The starting design is a 123-residue nanobody modelled against a SpoVT-AbrB domain-containing protein from Bacillales. Its CDR3 lies against a helical patch and a neighbouring loop, while CDR1 and CDR2 mostly meet strands.

Target: MQSVYKCKNFTKTGKVLLPSPWRKKFDLLPGRLADLEFEDEDKKILIRKADPKSTENKRLVSDNGSIHIPMELRNLLDLKDQEEYCLFIDEQAKQFILQIMPGKTG

Starting binder: EVQLVESGGGVVQPGGSLRLSCAASGFTFSLFDLYWYRQAAGIERELIASIDTDGYTEYVDSVKGRFTISRDNSENTMYLQMNSLRAEDTGLYYCTALDLLRYRRGLPPKQYWGQGTLVTVSS

Predicted starting complex, target first:
Amino acid sequence: MQSVYKCKNFTKTGKVLLPSPWRKKFDLLPGRLADLEFEDEDKKILIRKADPKSTENKRLVSDNGSIHIPMELRNLLDLKDQEEYCLFIDEQAKQFILQIMPGKTG
Amino acid sequence: EVQLVESGGGVVQPGGSLRLSCAASGFTFSLFDLYWYRQAAGIERELIASIDTDGYTEYVDSVKGRFTISRDNSENTMYLQMNSLRAEDTGLYYCTALDLLRYRRGLPPKQYWGQGTLVTVSS
């Protein structure tokens, strides 16, 4: 169902690169809009092709395939400087999933 | 009681400039992401520019380099500076505000819309 693509430290810029094979399959090419939906239960953000009728936050896919995660969504994830996120590929739902891994806490 | 009021629209020649304003009230302006949408006749509304709470901006390719979005949190006002206007920029321009803080109350986000201000680019 889901597969992990990559885990990395969250940058201060809030940009996340969407891997190119799945960007095409999910219709998230440069210049297209993505919906960003926060799910509180698992502290994750769903990233998928924008539905014009949805009230979710809409972000542009940049020329290099990245998207900016807005400040408020980053605040809802309760990010700390050193926490990692993992990007998951959900081919069945045609979406990316960004999830903060509750890894080692100091 | 949330209100968004656009102004600054009008008729302008190709190559001209207009500055749109969006005056906001009824919410904590500095905490909302803000957007400009436009709608040409017979076409769905399209997002053209956004500015989030920390000032990060995005533009669709068709306006990039010609339009500048900005916000003044002390005046509860968002702006759209439109330069080098073209006939295809003609349309009804809407400002919007997105309340993502609703997630903290377990509710989906809510988008508020203004009534629109008309921009006509004709020779």

Both chains are numbered sequentially, without an antibody scheme. Binder L100, Y103 and R104 gather around target E72, L73 and L76, and binder D33 and Y35 hydrogen-bond to target N57. All structures and binding outcomes here are computed, and none has been measured.

## Y56L and L100H

Would the binder bind better or worse after Y56L and L100H?

Result: Far worse, the prediction says. Binder Y56 in CDR2 rests on target K15 and H68, and binder L100 in CDR3 on target N57, E72 and L73. The mutant cannot be placed reliably, and neither substitution can be blamed alone.

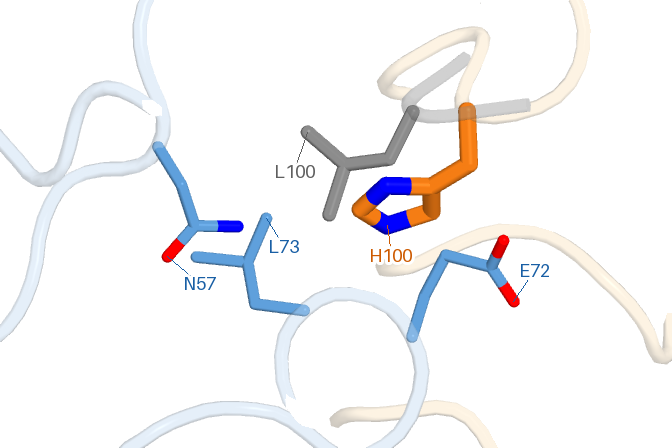
L100H overlaid on the earlier pose, with the old side chain gray, the new one orange, and target N57, E72 and L73 blue. Here and below, any dashes link polar atoms that lie close in one sampled model; the description keeps to bonds found in a majority of the models.

## Y103V

Does the Y103V mutant lose affinity?

Result: Yes, predicted affinity falls sharply. This CDR3 tyrosine lies against target F38, L73 and L76 and hydrogen-bonds to E56 and the F38 backbone. Valine lacks its reach and hydroxyl, which may contribute to the lack of a convincing fit.

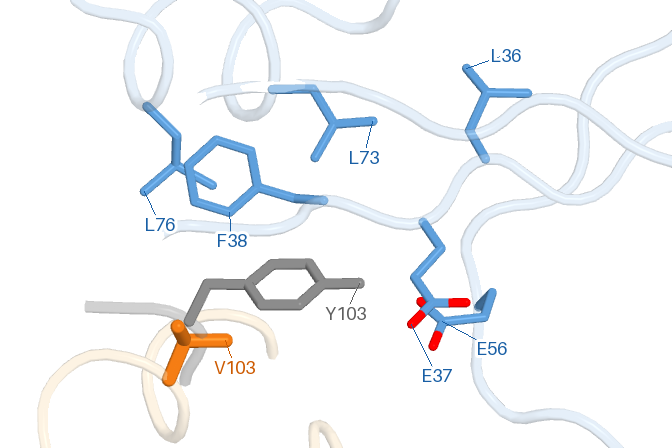
Y103V overlaid on the earlier pose, near target F38, E56, L73 and L76.

## P109Y

Is P109Y a better binder than the current lead?

Result: No, it is predicted to be much poorer. Binder P109 in CDR3 touches target E56, and its backbone hydrogen-bonds to T55. The mutant's placement is uncertain, perhaps because proline helps shape the loop.

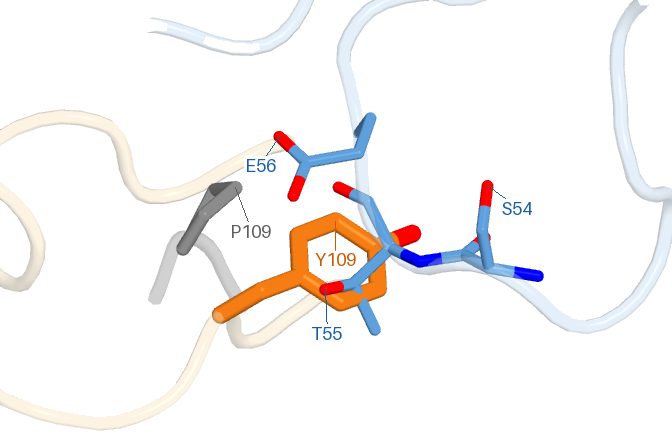
P109Y overlaid on the earlier pose, beside target S54, T55 and E56.

## R104Y

Does R104Y loosen the binder's hold?

Result: Yes, the modelled hold is greatly reduced. Binder R104 in CDR3 forms a salt bridge with target E72 and leans on L76. Tyrosine cannot supply that charge, which may be why no dependable pose emerges.

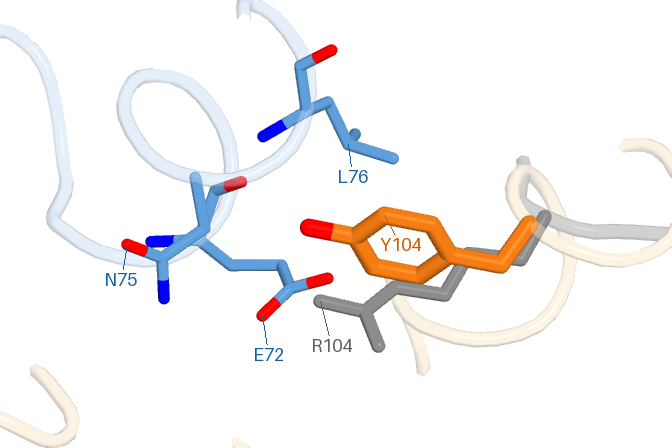
R104Y overlaid on the earlier pose, beside target E72, N75 and L76.

## L98N

Is binding diminished in the L98N mutant?

Result: No, predicted binding is enhanced, and this becomes the current lead. The CDR3 leucine rests on target N57, whereas asparagine hydrogen-bonds to the T55 backbone. A compact amide probably suits this polar stretch better.

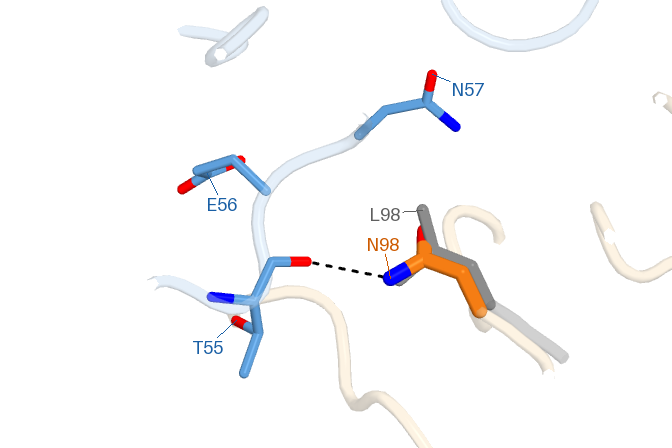
L98N beside target T55, E56 and N57.

## Q111F

Would binding be better or worse after Q111F?

Result: Better, by prediction, so Q111F joins L98N in the lead. The CDR3 glutamine only grazes target S54 and T55, while phenylalanine settles against T55 and K58, where more nonpolar surface may help. Binder Y35 also gains contact with target K58, and binder N98 a hydrogen bond to target N57.

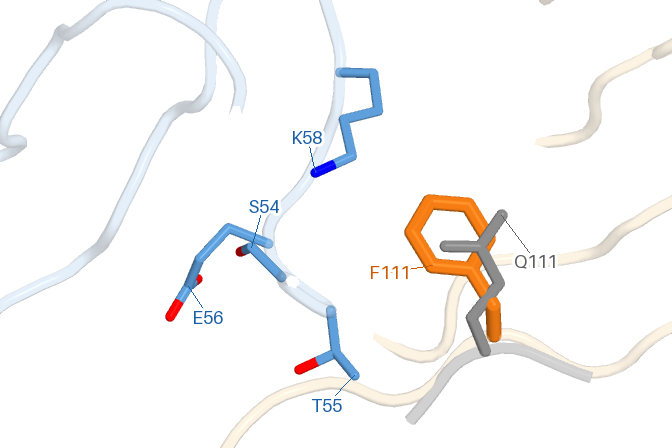
Q111F beside target S54, T55, E56 and K58.

## Y103R and R104L

Does the mutant with Y103R and R104L lose affinity?

Result: Yes, the computed loss is large. The pair removes the ring lying on target F38, L73 and L76 and the salt bridge to E72. No reliable complex emerges, and the two effects cannot be separated.

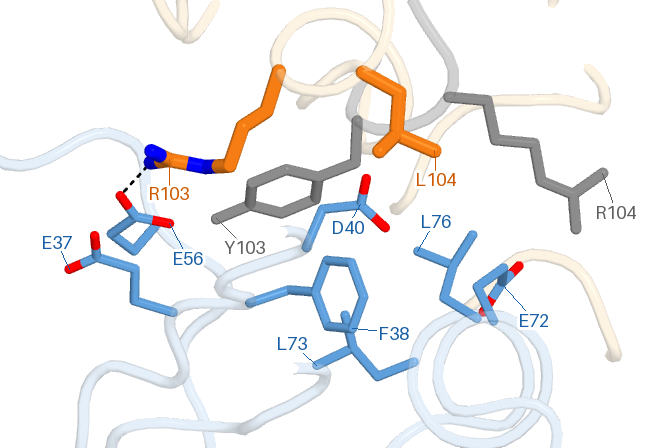
Y103R and R104L near target F38, E56, E72, L73 and L76.

## D33Y and K110H

Do D33Y and K110H make a better binder than the current lead?

Result: Yes, the mutant is predicted to be better, and both are carried forward. In the preceding lead, D33 in CDR1 bonds to target N57 and R59. Tyrosine instead reaches P70 and E72 and hydrogen-bonds to the M71 and E72 backbones. Binder position 110 only brushes target T55 either way, so D33Y seems the likelier cause, though it is not tested alone. Meanwhile, binder D52 trades target H68 for a salt bridge with R59, and binder Y56 leaves target K15.

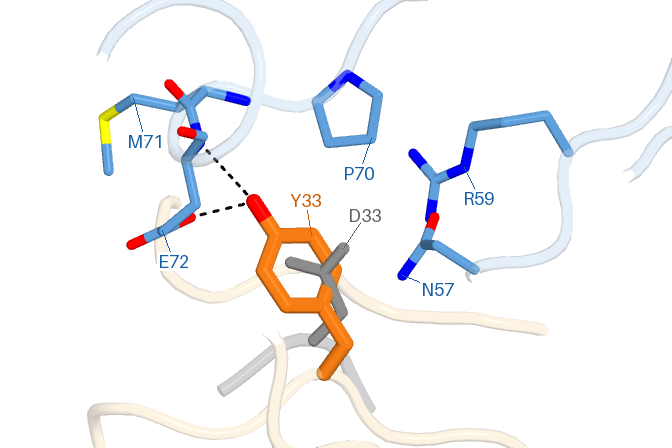
D33Y among target N57, R59, P70, M71 and E72.

## D54S

Does D54S reduce the hold on the target?

Result: Yes, the predicted hold weakens. Binder D54 in CDR2 sits against target M71, while the shorter serine finds no stable partner. The bond from binder Y33 to the target E72 backbone also goes, and target R59 switches from binder D52 to E58.

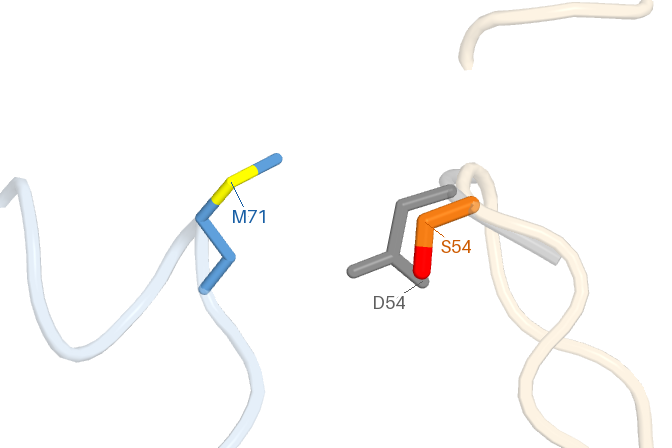
D54S beside target M71.

## F111K

Is binding diminished by F111K?

Result: No, computed binding is about the same, and the lead keeps F111. Lysine gives up packing against target T55 and K58 and brings a like charge near K58. The contacts do not explain why this is tolerated.

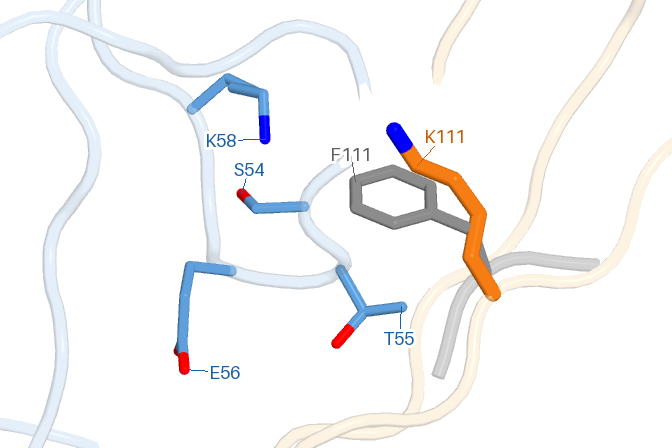
F111K beside target S54, T55, E56 and K58.

## Y33T

Would the binder bind better or worse after Y33T?

Result: Worse, according to the prediction. Threonine hydrogen-bonds to target E72 but loses tyrosine's packing on P70 and E72 and its backbone bonds. Reach appears to matter here.

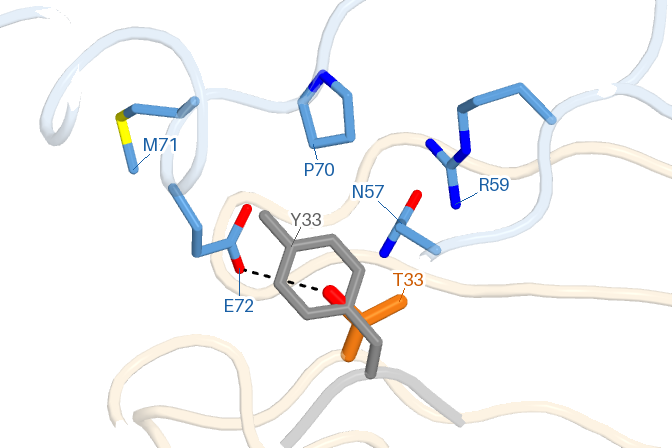
Y33T near target P70, M71 and E72.

## D52N and Y103F

Is affinity lost with D52N and Y103F?

Result: Yes, predicted affinity drops steeply. The pair removes the CDR2 charge facing target R59 and the CDR3 hydroxyl near target F38 and E56. The mutant has no trustworthy pose, and this comparison alone cannot divide the blame.

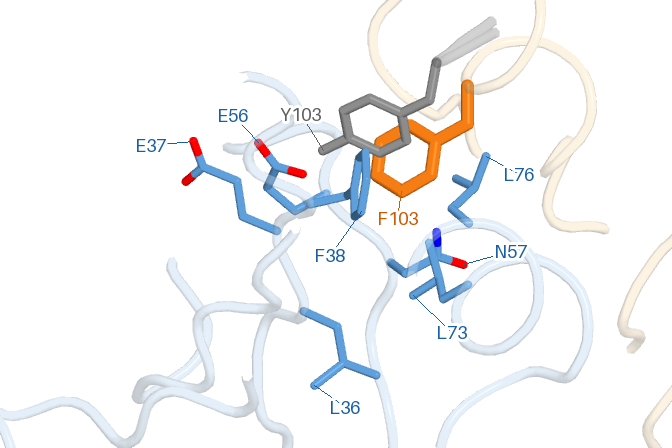
Y103F near target F38, E56, L73 and L76.

## Y33T and L100I

Is the mutant with Y33T and L100I better than the current lead?

Result: No, it is modelled as a poorer binder. Threonine again loses the packing on target P70, while isoleucine keeps leucine's target partners N57, E72 and L73. Y33T alone is also worse, so it may account for the decline.

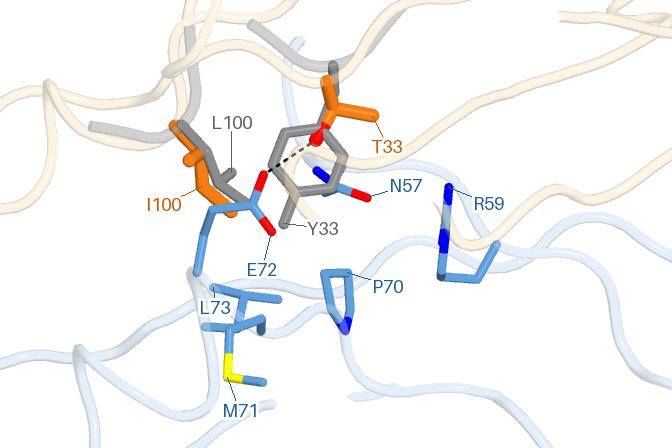
L100I and Y33T among target N57, P70, M71, E72 and L73.

## D52N

Does D52N alone loosen the hold?

Result: No, the expected hold is about the same, and the lead keeps D52. A hydrogen bond replaces the salt bridge to target R59, and binder Y35 adds another to that arginine. The charge seems dispensable, which points to Y103F in the earlier pair.

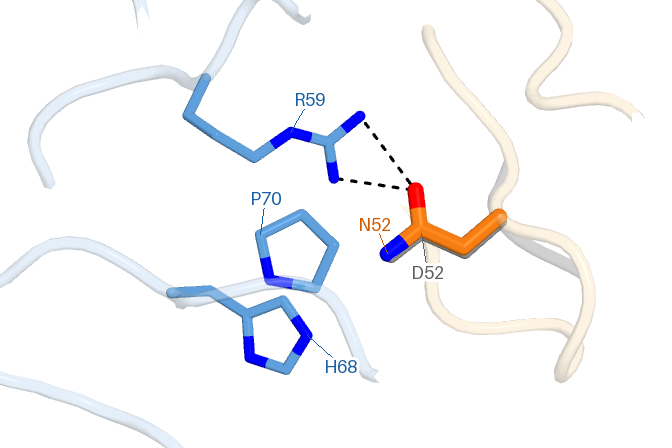
D52N beside target R59, H68 and P70.

## Y35H and Y103A

Is binding diminished with Y35H and Y103A?

Result: Yes, predicted binding is diminished. In CDR1, histidine loses tyrosine's hydrogen bonds to target N57 and the K58 backbone. In CDR3, alanine touches only target F38. Either loss could matter, and the contacts do not explain why this pair costs less than other mutants at binder position 103.

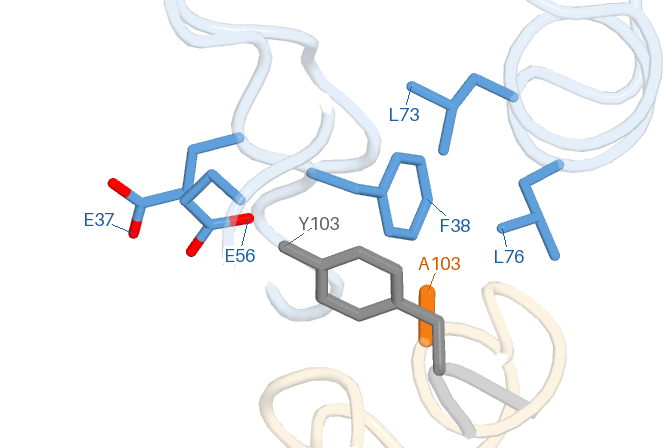
Y103A near target F38, E56, L73 and L76.

## D52W and N98S

Would binding be better or worse after D52W and N98S?

Result: Far worse, as computed. Tryptophan may crowd the space where binder D52 meets target R59, and serine may be too short for asparagine's bonds to target T55 and N57. Without a credible pose, both remain guesses.

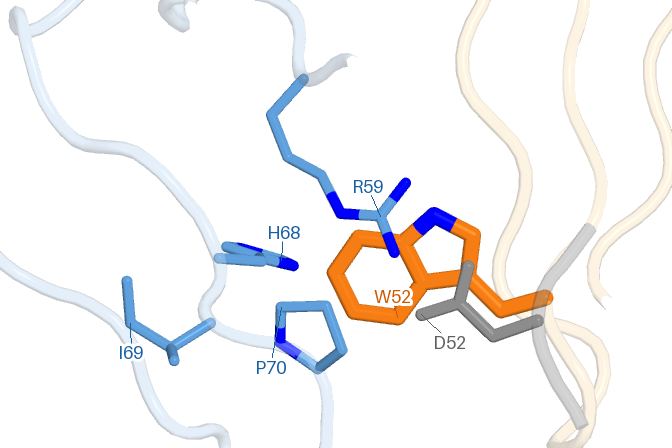
D52W beside target R59, H68, I69 and P70.

## N98Y and P109T

Does the mutant with N98Y and P109T lose affinity?

Result: Yes, a large loss is predicted. Both new residues still hydrogen-bond to target T55, but binder Y35 loses target K58 and binder L100 loses target N57. Added bulk or a looser CDR3 may disturb these neighbours.

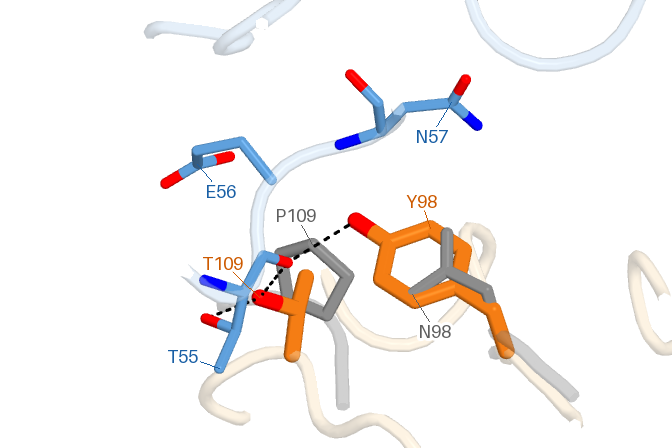
N98Y and P109T beside target T55, E56 and N57.

## The final lead

The best design carries D33Y, L98N, K110H and Q111F. Its modelled interface is confident, and it is predicted to bind far better than the start.

Final binder: EVQLVESGGGVVQPGGSLRLSCAASGFTFSLFYLYWYRQAAGIERELIASIDTDGYTEYVDSVKGRFTISRDNSENTMYLQMNSLRAEDTGLYYCTANDLLRYRRGLPPHFYWGQGTLVTVSS

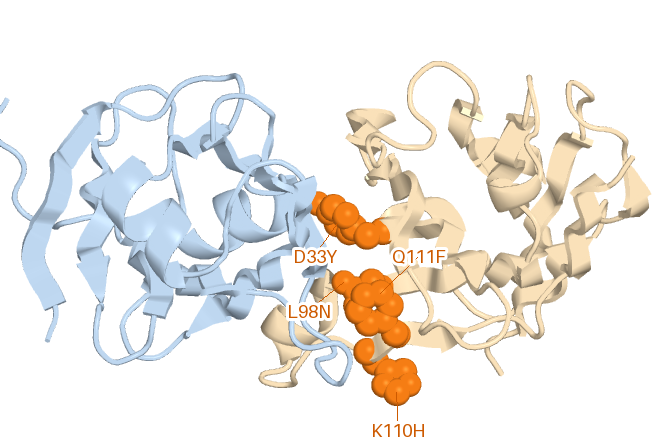
The final complex, with the target pale blue, the binder pale orange and the substituted side chains as orange spheres.

## What does this target want from a binder?

The predictions favor a CDR3 that covers target F38, L73 and L76, with tyrosine at binder position 103, an aliphatic residue at 100, arginine at 104 and proline at 109. Beside target T55 and N57, they favor a compact asparagine at 98. In CDR1, they favor tyrosine at 33 to reach target P70 through E72, and probably at 35 to meet N57 and K58. In CDR2, aspartate outperforms serine at 54.

There is some freedom at binder position 52, which accepts aspartate or asparagine, and at 111, which accepts phenylalanine or lysine. The predictions argue against replacing binder Y103, even conservatively, or shortening Y33. Bulky residues at 52 and 98 also look risky, though that evidence comes only from paired substitutions.